Substitutions in a nanobody against a Bacillales DUF1259 domain-containing protein

The target was a DUF1259 domain-containing protein from Bacillales: MPVDVLFESLDQSGHALCLAEIALLEEEIPRFMHSIIQQGMIVSALHNHWLYTRPTVMYIHIQSVEPPINFAKKIASSFSSLSSYPVA

The starting binder was this nanobody, numbered sequentially along its chain: DVQLVESGGGLVQPGGSLRLSCAASGFTSSLYLMGWFRQAPGKEREFIGAIDLRLGIRYYAVSEKGRFTISRDNSKNTLYLQMNSLRPEDTAVYYCAASTREDYSLEESEYDYWGQGTLVTVSS

The predicted pose of the binder on its target:
């Protein structure tokens, strides 16, 4: 799953306001969101873009003030938590 | 030792599109990050976006998201910058840069290798 990190206000210590929007299946949300929060990031919104989709696709918005590379690695780690917990 | 060569610059009309390429050669296995900067006449060089070469994560300055898209061809060690809806203010020399730092930062001073640049002119 490709991840895009947007940032602004990068300071001299390498910290920035980081933003991401991640598309997930509805069933993936509890584990992914738990991982995000456990790592100290903020979930700012959770919604769908399309009504009546099957499977239901949800969009989670994440933000944090930290180095963009650290933000990106935490999100990648959160994706790994989904893959190491197979549905079946 | 890594070499970066940009190409694809040229003259384009306002509202047009252009795709820039950056070919990386040499010891490219040492690279962790590749990115694009630009420098307009009389201005400081500014960050456009970058890609983490291992995780595939893309970084964009908020002001540039929506018109510019970074992508790459893993098999050719080539980074692309797709530029759409070009405006005269996008006229600049566009530079490719790369970092060998595993704990890279996105600041200009943190890039180890730079290309020579490719000129993009947006004009009627």
């Amino acid at each position: 799953m490709p991840v895009d990190v947007l940032f602004e206000s990068l300071d001299q210590s390498g910290h920035a306001l980081c933003l991401a929007e991640i598309a997930l299946l509805e069933e993936e949300i509890p584990r992914f969101m738990h991982s995000i929060i456990q790592q100290g990031m903020i979930v700012s919104a959770l919604h769908n873009h399309w009504l009546y989709t099957r499977p239901t696709v949800m969009y989670i918005h994440i933000q944090s003030v930290e180095p963009p590379i650290n933000f990106a690695k935490k999100i990648a780690s959160s994706f790994s938590s989904l893959s190491s917990y197979p549905v079946a | 030792d890594v070499q970066l060569v940009e190409s694809g610059g040229g003259l384009v009309q306002p509202g047009g599109s252009l795709r820039l390429s950056c070919a990386a050669s040499g010891f490219t296995s040492s690279l962790y990050l590749m990115g694009w900067f630009r420098q307009a006449p009389g201005k400081e060089r500014e960050f456009i976006g970058a890609i983490d070469l291992r995780l595939g994560i893309r970084y964009y300055a908020v002001s540039e998201k929506g018109r510019f898209t970074i992508s790459r061809d893993n098999s050719k060690n080539t980074l692309y910058l797709q530029m759409n809806s070009l405006r005269p203010e996008d006229t600049a020399v566009y530079y490719c840069a790369a970092s060998t730092r595993e704990d890279y930062s996105l600041e200009e001073s943190e890039y180890d290798y730079w290309g020579q640049g490719t000129l993009v002119t947006v004009s009627s």

Nothing here was measured, and all structures and effects on binding came from computational prediction.

1. Predicted binding with R54K held steady. R54, in the binder's CDR2, made no lasting contact with the target, and neither did the lysine that replaced it. Exchanging one positive side chain for another presumably gave the interface little to respond to, and the starting design remained the baseline.

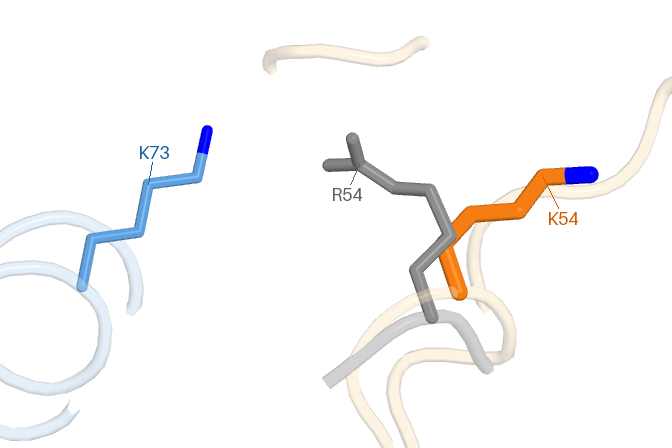
R54K is shown with target K73, with the old side chain in gray, the new one in orange and the target residue in blue. Here and below, any dashes link polar atoms that lie close in one sampled model; the discussion ignores those that don't recur across predictions.

2. With E107S applied, binding was predicted to be maintained. The glutamate, in the binder's CDR3, had rested against L10 in a target loop, whereas the shorter serine only grazed it. Losing the charge and most of that contact cost nothing apparent, which suggested that glutamate contributed little here. The baseline stayed as it was.

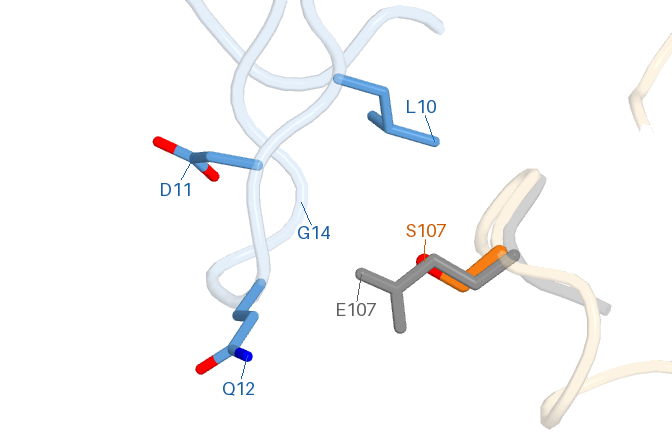
E107S is shown with target L10, D11, Q12 and G14.

3. According to the prediction, the L106F mutant bound the target far better than the baseline. Leucine at this CDR3 position had packed against target F7, on a strand, and P68, on a helix. Phenylalanine kept both partners, and binder Y59 gained a contact with target F7. The larger, flat ring probably filled the hydrophobic space between strand and helix more completely, and aromatic rings generally pair well with both phenylalanine and proline. L106F was carried forward into the baseline.

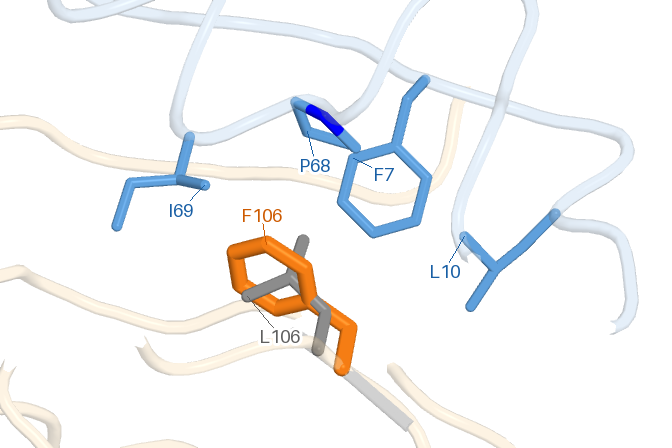
L106F is shown with target F7, L10, P68 and I69.

4. The modelled complex of the target and the Y104N mutant held together less tightly than the baseline. The CDR3 tyrosine had lain against I69 on the target helix, which asparagine hardly reached. Binder F106 picked up a contact with I69, while binder Y59 lost its contact with target F7. A small polar amide seemed a poor replacement for a ring on this hydrophobic surface, so Y104 stayed.

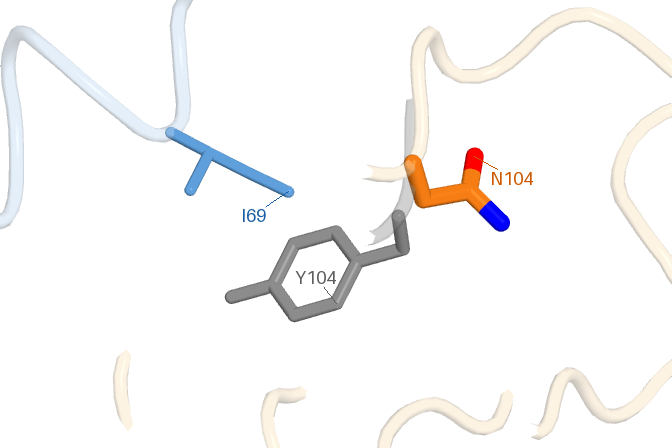
Y104N is shown with target I69.

5. It seemed from the model that the E102W mutant bound far less strongly than the baseline. E102, in the binder's CDR3, had only brushed target I69 and K73, yet with tryptophan the binder could not be placed reliably. The bulky ring may have crowded the interface or disturbed CDR3, or the negative charge near K73 may have mattered, but such faint contacts did not explain so large a loss. The substitution was dropped.

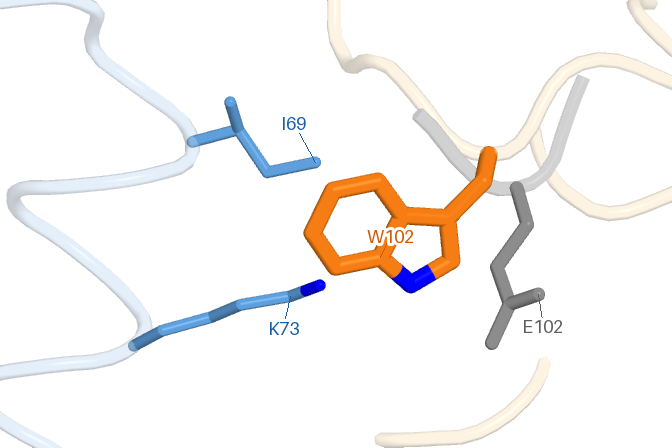
E102W is laid onto the earlier design's pose and shown with target I69 and K73.

6. As for I57V, it left predicted affinity about where it was. In the baseline, this CDR2 isoleucine sat against A72 on the target helix. Valine kept that contact and also touched target V5. The two branched hydrophobic side chains appeared interchangeable, and the baseline did not change.

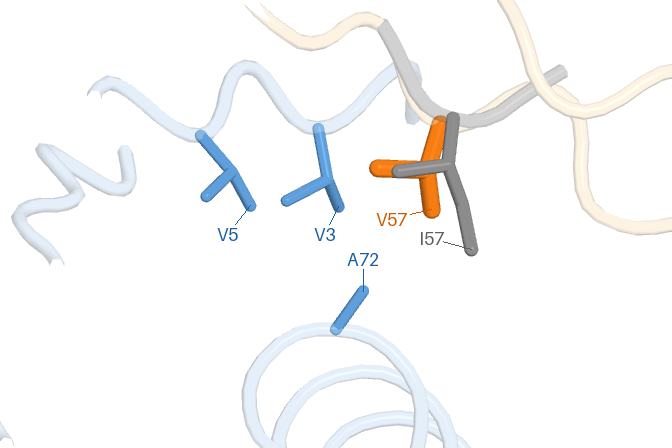
I57V is shown with target V3, V5 and A72.

7. Computed binding with I57D improved. Aspartate gave up the isoleucine's packing against target A72 and formed a hydrogen bond to the backbone of target V3. A short carboxylate can accept such a bond from an exposed backbone NH, and this was apparently worth more than the small hydrophobic contact it replaced. I57D joined L106F in the baseline.

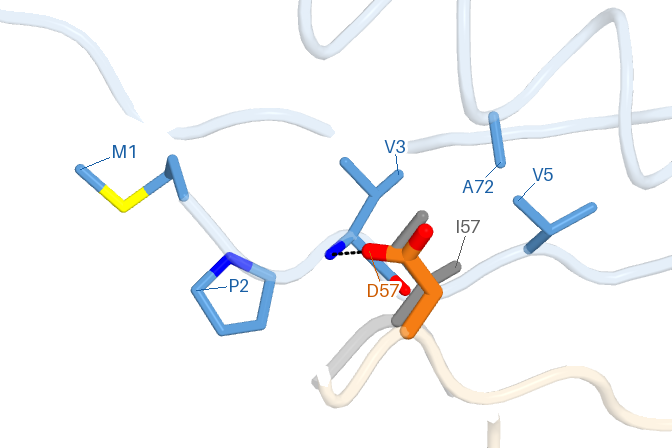
I57D is shown with target M1, P2, V3, A72 and V5.

8. With D57E applied, modelled binding was reduced. The hydrogen bond to the backbone of target V3 disappeared, and glutamate merely skimmed target P2, V3 and A72. Since the charge was unchanged, geometry was the likely cause, with the extra methylene moving the carboxylate out of bonding position. The baseline kept D57.

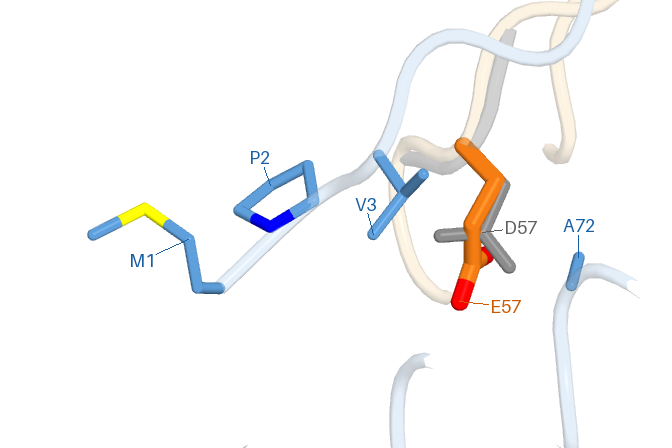
D57E is shown with target M1, P2, V3 and A72.

9. The prediction had the Y59I mutant binding far worse than the baseline. Y59, in the binder's CDR2, had bridged V5 and F7 on the target strand and P68, I69 and A72 on the target helix. With isoleucine, no dependable arrangement of the complex emerged, so there were no new contacts to interpret. Hydrophobic character alone was apparently insufficient, perhaps because a shorter, branched side chain could not span that surface. Y59 was retained.

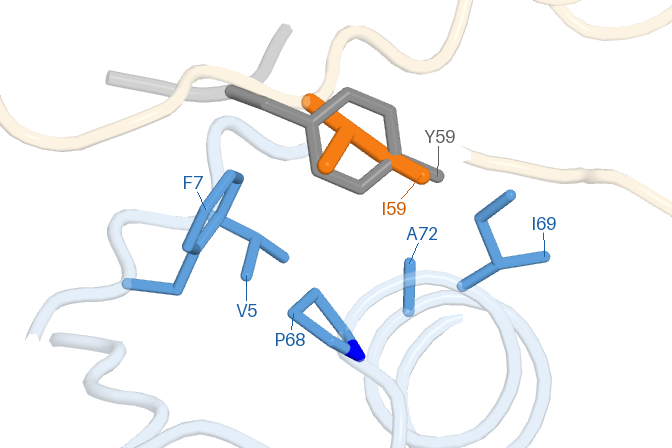
Y59I is shown with target V5, F7, P68, I69 and A72.

10. The complex between the target and the D57P mutant was predicted to be less tight than the baseline. Proline restored packing against target A72 but had no side-chain group to bond with the backbone of target V3. As with isoleucine and valine, modest hydrophobic contact seemed unable to match that hydrogen bond. Aspartate stayed in place.

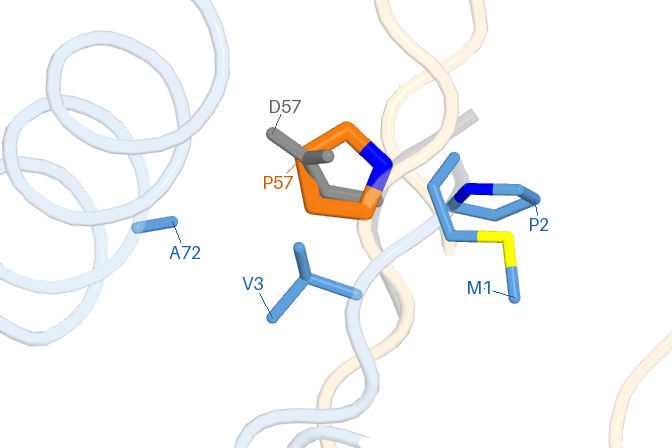
D57P is shown with target M1, P2, V3 and A72.

11. The D57W mutant appeared, in the model, to bind about as strongly as the baseline. Tryptophan also lost the hydrogen bond, but it spread across target V3, A72, K73 and A76. This broader packing probably repaid the loss in a way that the smaller hydrophobic residues could not. With no clear gain, the baseline kept D57.

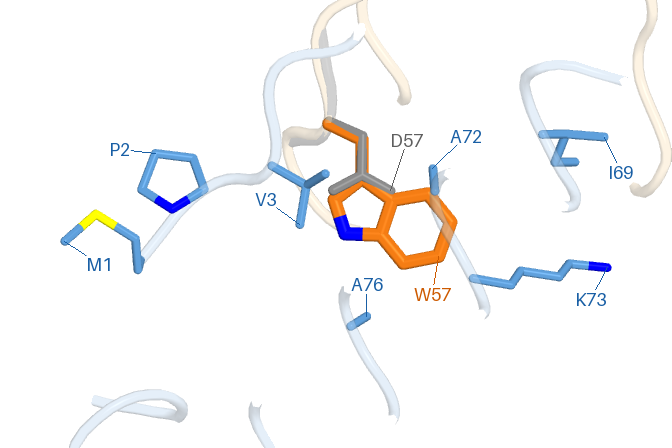
D57W is shown with target residues including V3, A72, K73 and A76.

12. R58Y, for its part, greatly weakened predicted affinity. The backbone of this CDR2 residue was hydrogen-bonded to the backbones of target V3 and V5, while the arginine side chain lay against target D4 and formed a salt bridge with it. Tyrosine preserved the backbone bonds and the packing, and binder D57 even gained some packing against V3, but the salt bridge was gone. That pointed to the charge pair as the important contribution, and R58 was kept.

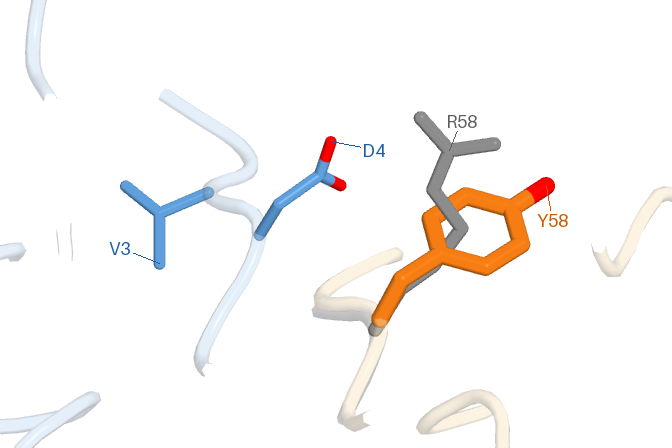
R58Y is shown with target V3 and D4.

13. Predicted binding with E107L improved. In this baseline, the CDR3 glutamate leaned on target Q12, whereas leucine engaged both L10 and Q12 of that loop. Serine had removed the same charge earlier without benefit, so the gain more likely came from nonpolar packing against L10 than from neutralization alone. E107L was carried forward, making the baseline I57D/L106F/E107L.

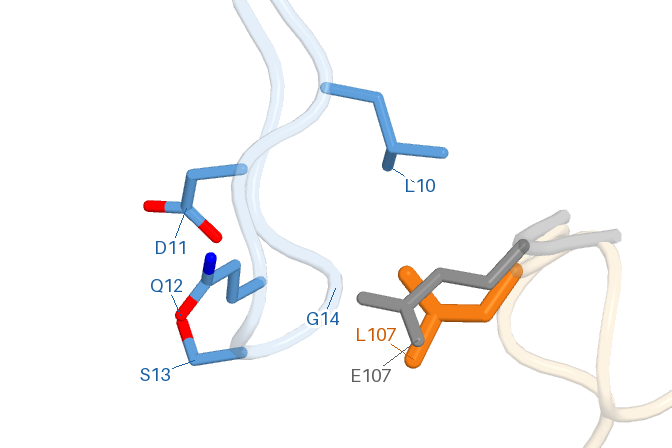
E107L is shown with target L10, D11, Q12, S13 and G14.

14. With D57E applied to this updated baseline, expected binding was again reduced. Glutamate lost the hydrogen bond to target V3 and made only glancing contact with target P2, V3, A72 and A76. The preference for the shorter acid thus persisted after the change in CDR3, and D57 remained.

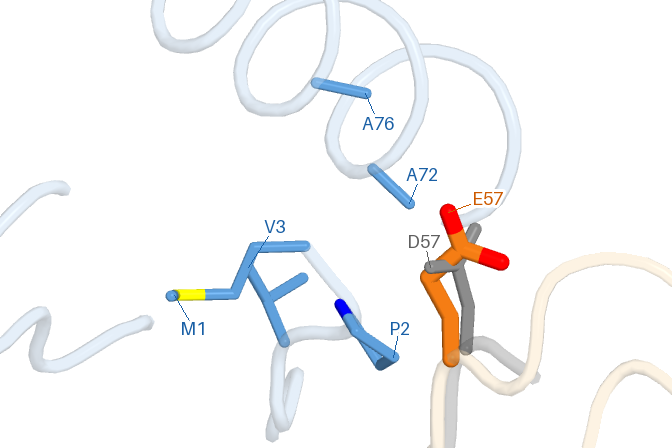
D57E is shown with target M1, P2, V3, A72 and A76.

15. According to the prediction, the S105Q mutant bound much as the baseline did. The CDR3 serine had lightly touched target L10 and G14, and glutamine was similarly loose against target S13 and G14. Neither polar side chain appeared to grip the loop, and the substitution was not adopted.

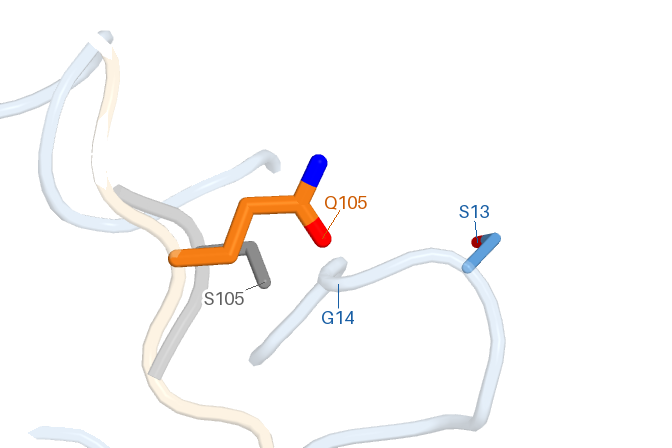
S105Q is shown with target S13 and G14.

16. The computed complex of the target and the Y104F mutant was about as tight as the baseline. Phenylalanine lay against target I69 just as tyrosine had. Together with the loss on changing to asparagine, this suggested that the ring did the work and the hydroxyl was dispensable. The baseline kept Y104.

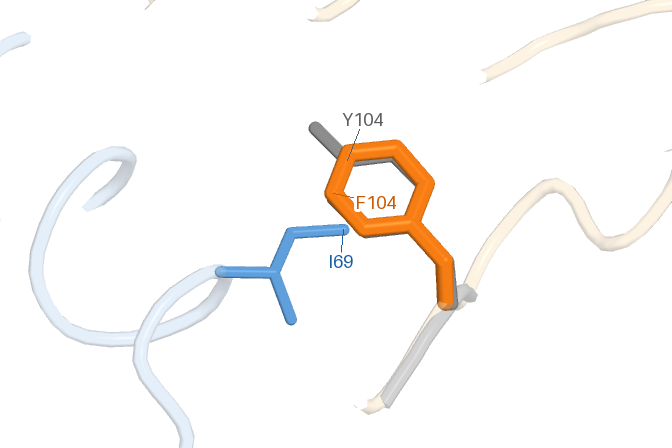
Y104F is shown with target I69.

The best design overall was I57D/L106F/E107L, which had a confidently modelled interface and was predicted to bind far better than the start: DVQLVESGGGLVQPGGSLRLSCAASGFTSSLYLMGWFRQAPGKEREFIGAIDLRLGDRYYAVSEKGRFTISRDNSKNTLYLQMNSLRPEDTAVYYCAASTREDYSFLESEYDYWGQGTLVTVSS

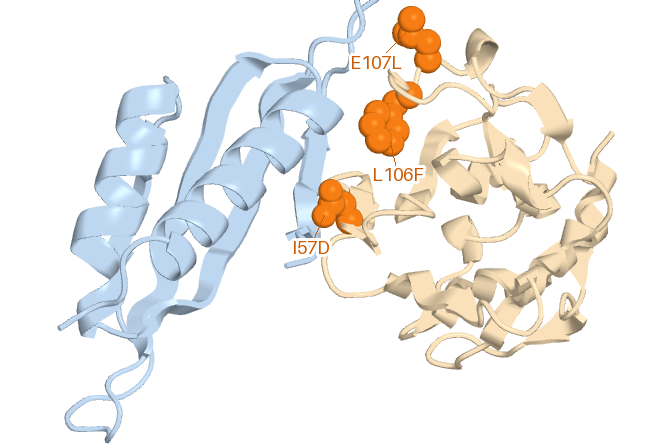
The whole final complex is shown with the target in pale blue, the binder in pale orange and the I57D/L106F/E107L side chains as orange spheres.

Taken together, the predictions favored a binder that paired its backbone with the target strand at V3, V5 and F7, here through R58 and the framework residues Y60 and V62. Binder F47, V62 and K65 added packing along target L6 to E8, although none of these framework positions was varied. Beside the strand, the models favored a positive side chain at binder position 58, where arginine met target D4. At binder position 57, they favored an aspartate bonded to the backbone of target V3, with a broadly packing tryptophan doing about as well.

On the hydrophobic surface formed by target V5, F7, P68, I69 and A72, the predictions favored aromatic rings from the binder: tyrosine at 59, phenylalanine at 106, and either one at 104. Leucine at binder position 107 suited the target loop at L10 and Q12, while the substitutions tried at binder positions 54 and 105 made little difference. The changes to avoid, by these predictions, were glutamate or proline at 57, asparagine at 104 and, above all, losing the salt bridge at 58, trading the ring at 59 for isoleucine, or placing tryptophan at 102.